User: Here is the target, an alpha/beta hydrolase family protein from Actinomycetes, possibly just one domain: MQFISEQRLDDGVLERDFTLGETPGTLWTPDSAQPLPLILMAHNNGMSRKQDRLVARARYTAARGYAVASVDAGG

And here is the starting nanobody: QVQLAESGGGLVQPGGSLRLSCSASGGTSSILIMGWYRQAPGKQRELVASIFTGGEPNTNYADSVKGRFTISRDNVEKRVYLEMNNLKPEDTAVYYCNALAKLGTYWGQGTQVTVSS

Backbone model:
């Protein structure tokens, strides 16, 4: 697993893309060094982890002190 | 800093079973995903299985191992296990524990698994 990009969003949430084998994933975290509980967000097959509605939910959740992850399932 | 240590590799006959273990130490509360990769001679390293460390366990498997391998975790001990059943010669590889944490990614030194008559 490897981080491949990093972007700080305008609400302070850190958005990082990573790879899990050949499967792309994204991690959203608040700007904090503290350990965080993890939430895995699912999405429909054939949908992107970067869809606006999912990203908005991920950012809202991350801003409240969670690590939020989503992966593009095969399909 | 996270440190990963693998154990449980060895030599086994086709159809046999092994259980790999990976222990994490150091800043382990920052670990989000743990998993197993393998590298056979002359091949690229490939994902075998992964598991998220928070919430309900969520697992992912390479197609070549589905139904034969099972990844599991012990959140109290910060350990991850790979139960490998019905082993085949093509499973021969060095198996690496891997962790994705908030600050970076970490790798173990690897454990050899050899499936041969």
């Amino acid at each position: 697993m490897q981080f491949i990009s990093e972007q700080r969003l305008d609400d302070g949430v850190l958005e990082r893309d990573f790879t899990l084998g050949e499967t792309p994933g994204t991690l959203w975290t608040p700007d904090s060094a503290q350990p965080l509980p993890l939430i895995l967000m699912a999405h429909n097959n054939g949908m992107s982890r970067k869809q606006d509605r999912l990203v908005a939910r991920a950012r809202y959740t991350a801003a409240r002190g969670y690590a939020v992850a989503s992966v593009d399932a095969g399909g | 800093q996270v440190q990963l240590a693998e154990s449980g590799g060895g030599l086994v006959q086709p159809g046999g079973s092994l259980r790999l273990s990976c222990s994490a130490s150091g800043g382990t509360s920052s670990i989000l995903i743990m998993g197993w990769y393998r590298q056979a001679p002359g091949k690229q390293r490939e994902l075998v299985a992964s598991i998220f460390t928070g919430g309900e366990p969520n697992t992912n498997y390479a197609d070549s191992v589905k139904g034969r391998f099972t990844i599991s975790r012990d959140n109290v001990e910060k350990r991850v296990y790979l139960e490998m059943n019905n082993l085949k010669p093509e499973d021969t590889a060095v198996y690496y524990c891997n962790a994705l944490a908030k600050l970076g990614t970490y790798w173990g030194q690897g454990t050899q698994v050899t499936v041969s008559s």

Where do they meet?

Expert: On a largely hydrophobic patch of the target, comprising Met1, strand residues such as Phe3, Phe18, Leu20, Leu27, Leu38 and Leu40, and the loop around Pro35. Both chains are numbered sequentially, without an antibody scheme. All structures and binding effects here are computed, not measured. Each round mutates the baseline, the best design so far, and is compared with it.

User: What does F52Y do in the binder's CDR2?

Expert: The modelled interaction gets weaker. Phe52 rests against target Leu38 and Leu40, while the tyrosine variant has no reliable placement. Its hydroxyl may be costly to bury among leucines.

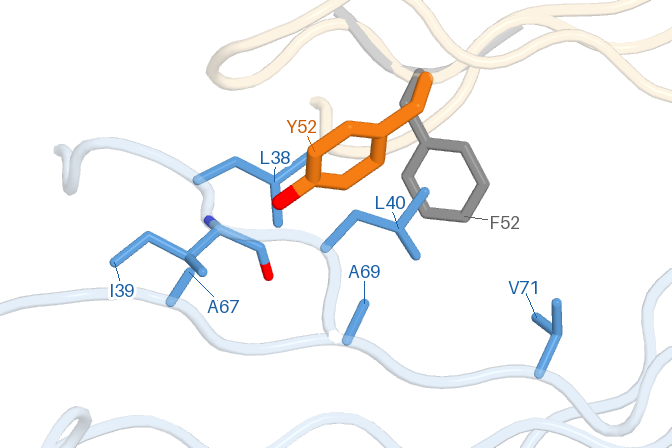
F52Y, overlaid on the earlier pose, with the old side chain gray, the new one orange, and target residues including Leu38 and Leu40 blue. Each close-up shows one of several predicted models, with close polar atoms joined by dashes; the description keeps to bonds found in a majority of the models.

User: And N98H in CDR3?

Expert: This variant is less likely to bind, by the model. Asn98 touches target Met1 and hydrogen-bonds to its backbone. Histidine leaves the pose uncertain, perhaps because its bulkier ring cannot reproduce that geometry.

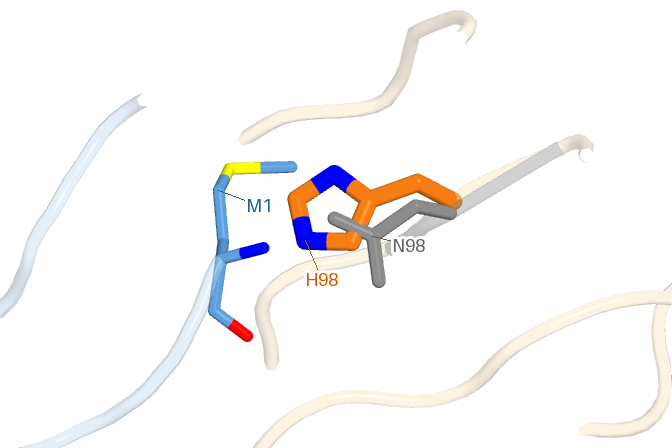
N98H beside target Met1, overlaid on the earlier pose.

User: How about I33V in CDR1?

Expert: Predicted binding weakens. Ile33 lies against target Met1 and Phe18, and with valine no dependable pose emerges. Even one carbon less may loosen the packing.

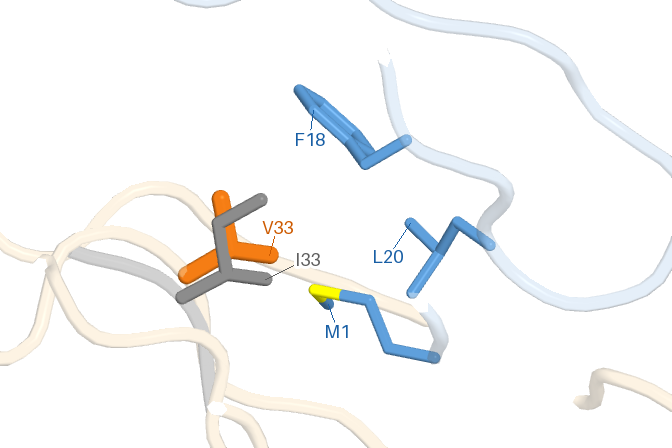
I33V with target Met1, Phe18 and Leu20.

User: What about L103F in CDR3?

Expert: The modelled interaction is about the same. Either side chain only grazes target Arg16, so the ring seems to have little to work with. The baseline keeps leucine.

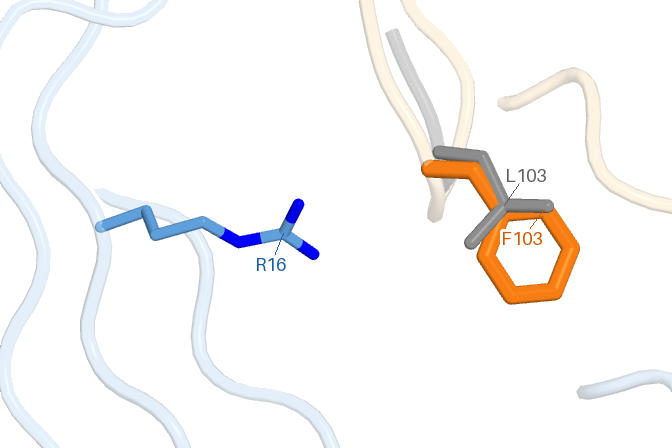
L103F beside target Arg16.

User: Suppose CDR2 takes G54R and N58L together?

Expert: The pair weakens the modelled interaction. Gly54 skims target Leu38 and Asn58 meets target Leu40, but the variant cannot be placed confidently. Arginine may suit this oily surface poorly, though neither mutation is tested alone.

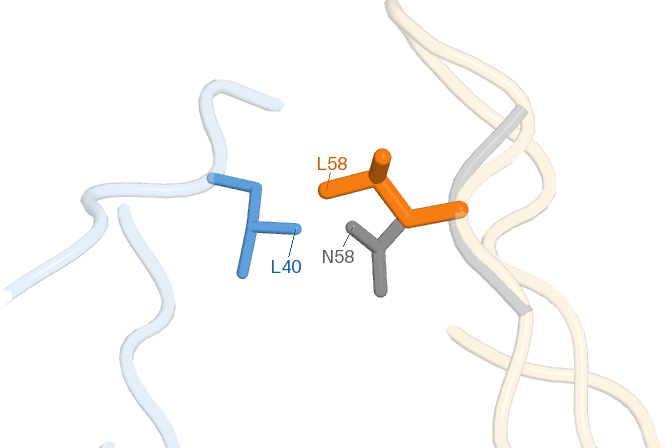
N58L beside target Leu40, overlaid on the earlier pose.

User: What happens with S50P in CDR2?

Expert: The modelled interaction gets stronger, and Pro50 enters the baseline. Like serine, it contacts target Leu20, while binder Asn58 loses touch with target Leu40. The contacts don't explain the gain, though a rigid, nonpolar ring may suit a leucine neighbor better than a hydroxyl does.

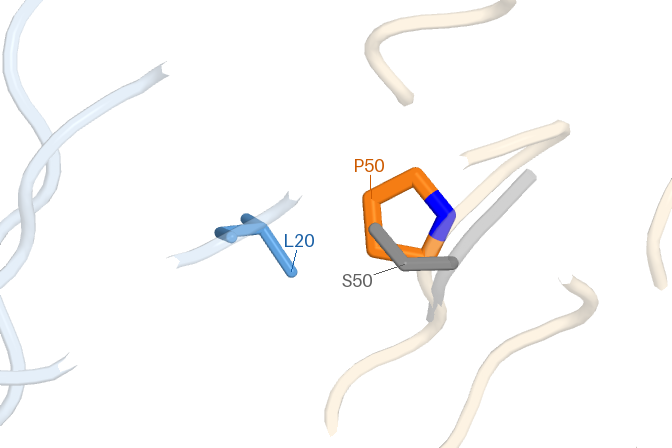
S50P beside target Leu20.

User: And F52H?

Expert: By the model, binding becomes far less likely. In this baseline Phe52 nestles against target Leu38, Leu40 and Val71; histidine yields no trustworthy pose. Taken with tyrosine, this suggests the spot disfavors polar rings.

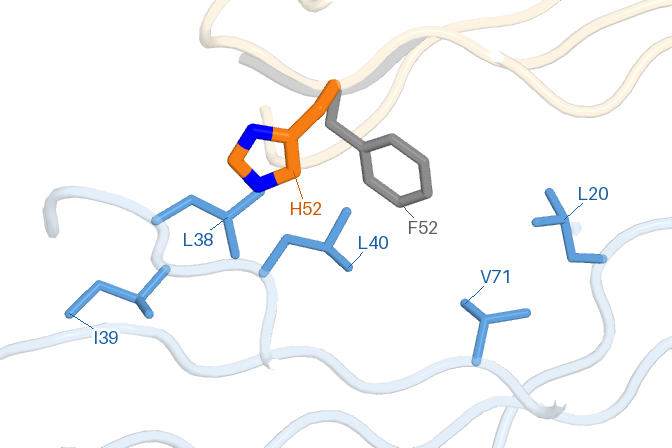
F52H, overlaid on the earlier pose, with target Leu38, Leu40 and Val71.

User: What does L32I do in CDR1?

Expert: It weakens the modelled interaction. Isoleucine keeps leucine's contacts with target Leu27 and Leu38 but misses Ala67. Binder Tyr37 also loses its hydrogen bond to the backbone of target Gly21. Branching nearer the backbone probably shortens the side chain's reach.

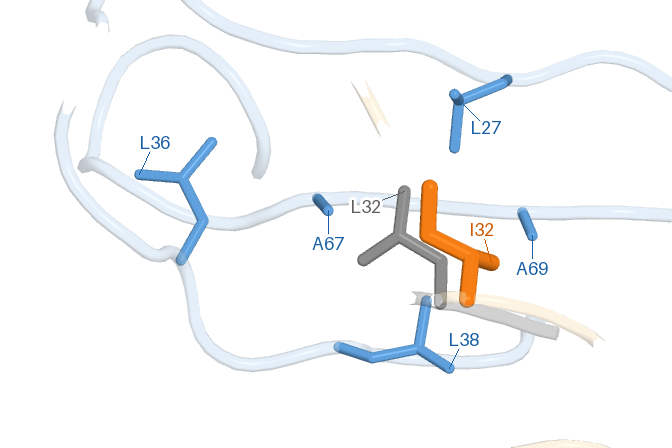
L32I with target Leu27, Leu38 and Ala67.

User: How do A101Y and G104R fare together in CDR3?

Expert: The modelled interaction gets much weaker. Ala101 and Gly104 only brush target Phe3, and the variant has no settled pose. Large side chains might crowd or reshape the loop, but their effects can't be separated.

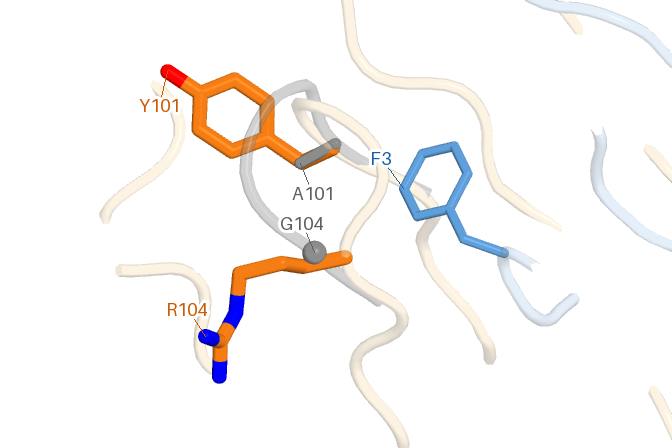
A101Y and G104R near target Phe3, overlaid on the earlier pose.

User: What about G55F in CDR2?

Expert: The design is more likely to bind, by the model, and becomes the baseline. Gly55 has no lasting contact, whereas phenylalanine lies across target Leu38, Ile39 and Leu40, plausibly covering exposed hydrophobic surface. Binder Lys102 also gains a hydrogen bond to the backbone of target Pro30.

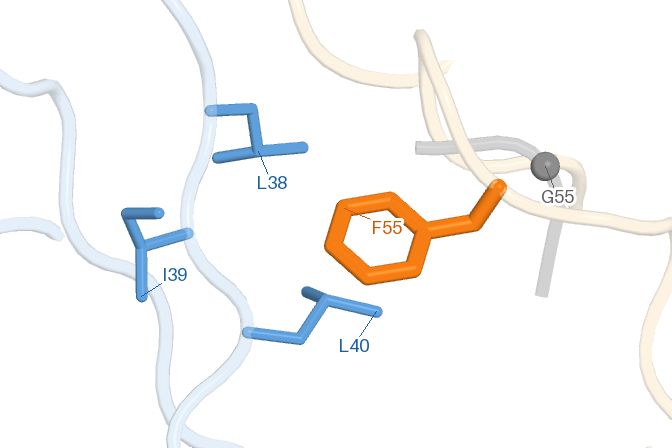
G55F with target Leu38, Ile39 and Leu40.

User: And K102E in CDR3?

Expert: Predicted binding weakens sharply. Lys102 leans on target Thr29 and Leu36 and hydrogen-bonds to the backbone of target Pro30 and Ser32, while its own backbone bonds to target Arg16. With glutamate the pose is unreliable. Lysine can donate hydrogen bonds to backbone carbonyls, which a carboxylate would probably repel.

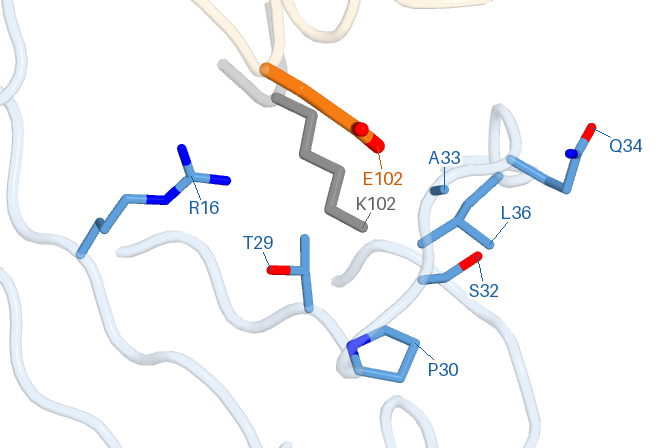
K102E with target Arg16, Thr29, Pro30, Ser32 and Leu36.

User: What does L100A do in the same loop?

Expert: It makes binding far less likely, by the model. Leu100 sits among target Met1, Phe3 and Phe18, and the alanine variant finds no convincing pose. A lone methyl presumably leaves that space underfilled.

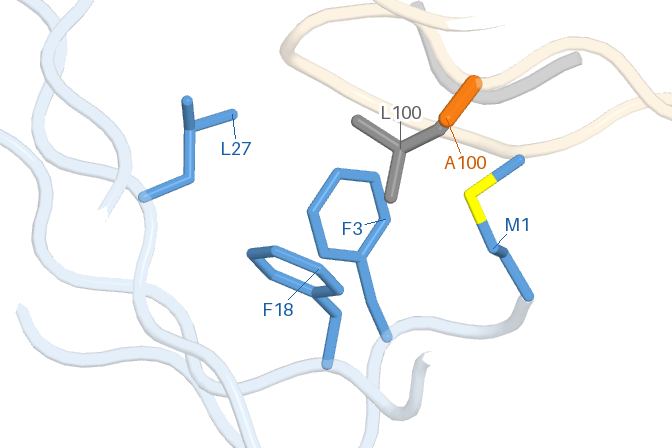
L100A, overlaid on the earlier pose, with target Met1, Phe3 and Phe18.

User: And A99L with L100F?

Expert: Together they greatly weaken the modelled interaction. Ala99 only skims target Met1, beside Leu100's contacts with target Met1, Phe3 and Phe18. The variant's placement is uncertain. Crowding is plausible, but either mutation could be responsible.

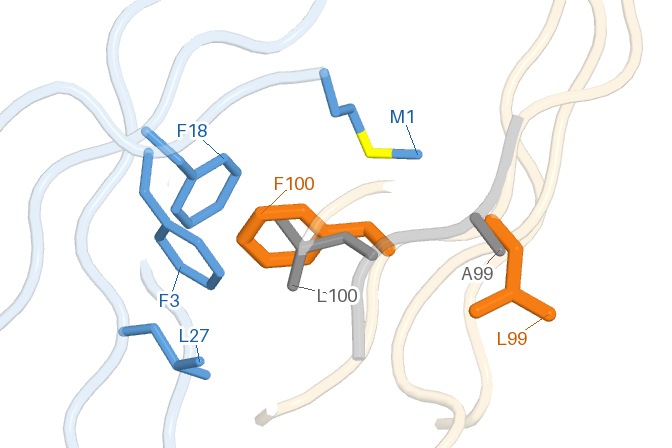
A99L and L100F, overlaid on the earlier pose, with target Met1, Phe3 and Phe18.

User: What about L32F in CDR1 with F55K in CDR2?

Expert: The modelled interaction gets stronger, and both join the baseline. Phe32 keeps leucine's contacts with target Leu27, Leu38 and Ala67 and adds Thr29 and Leu36. Lys55 gives up the ring's packing, merely grazing target Leu38 and Leu40, and binder Lys102 lets go of target Thr29 and Pro30. Broader coverage by Phe32 may outweigh those losses, but the gain belongs to the pair.

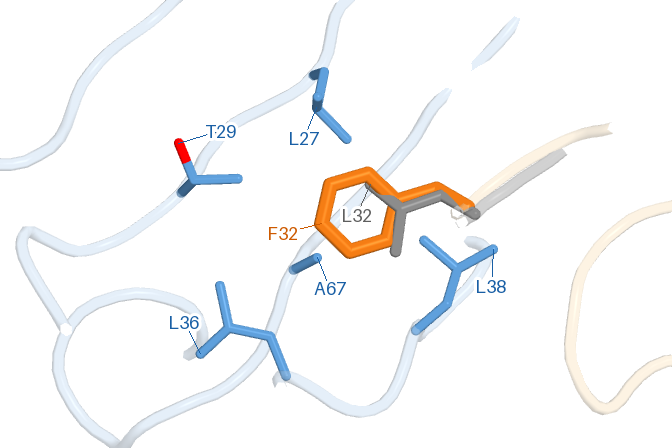
L32F with target Leu27, Thr29, Leu36, Leu38 and Ala67.

User: How does CDR1 take F32V with I33W?

Expert: The model makes this variant far less likely to bind. Phe32 spans the target patch around Leu27 and Leu38, and Ile33 meets target Met1 and Phe18; the variant has no credible pose. Valine may underfill one spot, tryptophan may overfill the other, or both.

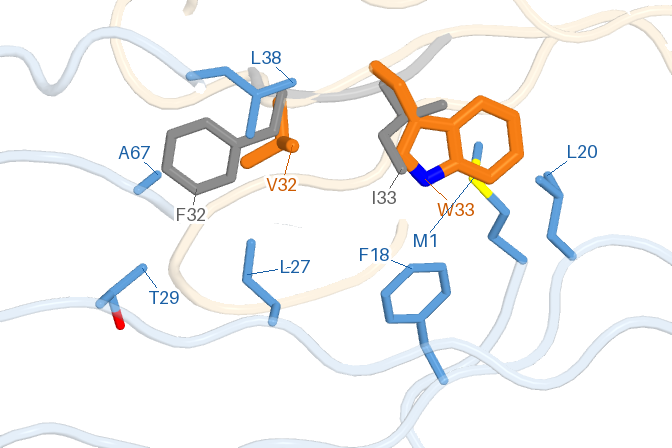
F32V and I33W, overlaid on the earlier pose, with target Met1, Phe18, Leu27 and Leu38.

User: And S29G in CDR1?

Expert: Predicted binding is essentially unchanged. Ser29 touches target Pro35 and glycine makes no steady contact, so that touch seems to count for little. The baseline keeps serine.

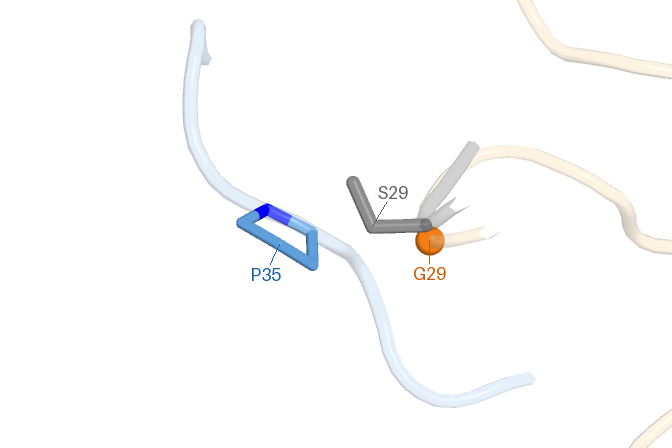
S29G beside target Pro35.

User: What does L103Y do?

Expert: The modelled interaction holds about level. Leucine grazes target Arg16, and tyrosine also brushes target Ser32. As with phenylalanine, the ring appears too peripheral to matter, and leucine stays.

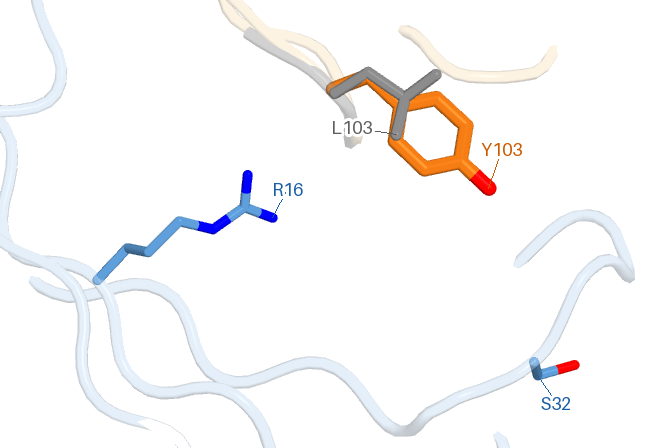
L103Y with target Arg16 and Ser32.

User: How about F32I?

Expert: The modelled interaction becomes much weaker. Isoleucine retains target Leu27 and Leu38 but loses Thr29, Leu36 and Ala67, and binder Phe52 comes away from target Leu38. Isoleucine has now trailed both leucine and phenylalanine here, suggesting that reach matters as well as hydrophobicity.

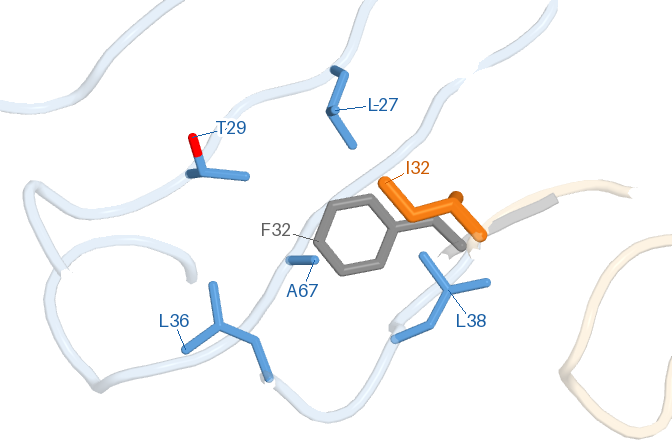
F32I with target Leu27, Thr29, Leu36, Leu38 and Ala67.

User: And L100Y?

Expert: Binding is far less likely, by the model. Where Leu100 fits against target Met1, Phe3 and Phe18, tyrosine gives no secure pose. Since both smaller and larger replacements do poorly, the space seems to suit leucine's size and shape.

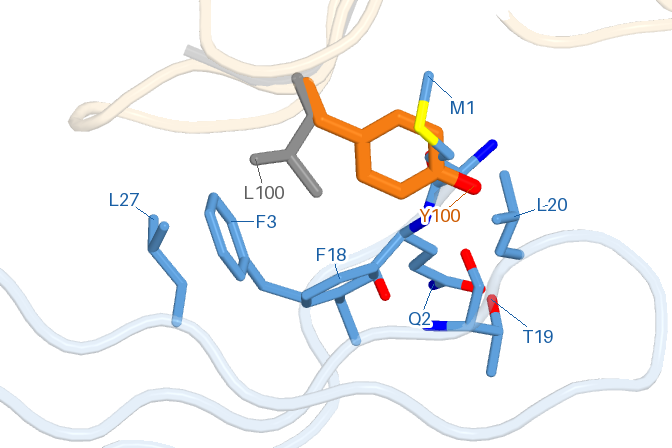
L100Y, overlaid on the earlier pose, with target Met1, Phe3 and Phe18.

User: Which design comes out best overall?

Expert: The one carrying L32F, S50P and G55K, with Lys55 arriving by way of phenylalanine. Its modelled interaction is far stronger than the starting design's, and its interface is predicted with confidence.

Its sequence is: QVQLAESGGGLVQPGGSLRLSCSASGGTSSIFIMGWYRQAPGKQRELVAPIFTGKEPNTNYADSVKGRFTISRDNVEKRVYLEMNNLKPEDTAVYYCNALAKLGTYWGQGTQVTVSS

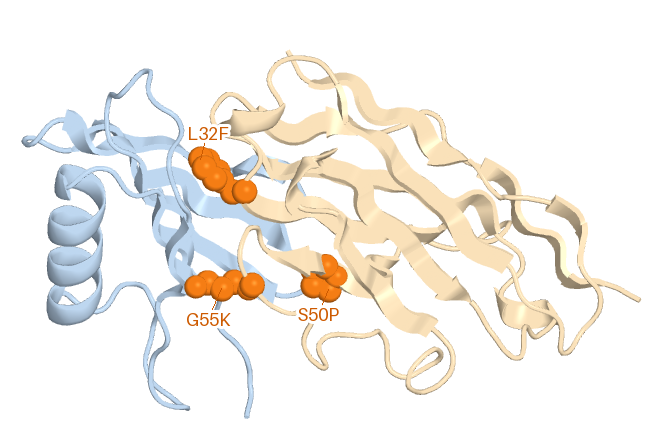
The final complex, with the target pale blue, the binder pale orange, and side chains that differ from the start as orange spheres.

User: So what does this target want from a binder?

Expert: The predictions favor closely fitted hydrophobic side chains. On the binder, that means Phe32 across target Leu27, Thr29, Leu36, Leu38 and Ala67; Ile33 and Leu100 against target Met1 and Phe18; Pro50 on target Leu20; and Phe52 on target Leu38 and Leu40.

They also favor hydrogen bonds to the target's backbone, from binder Asn98 to Met1 and from binder Lys102 to Ser32. Binder Tyr37 and Thr105 bond to target Met1 as well, though neither is varied. Binder positions 29 and 103 tolerate the changes tried, and position 55 appears flexible: phenylalanine helps, yet lysine serves alongside Phe32.

On the binder, the predictions argue against polar rings at 52, isoleucine at 32, valine at 33, histidine at 98, a much smaller or larger residue at 100, negative charge at 102, and added bulk at 101 and 104 together.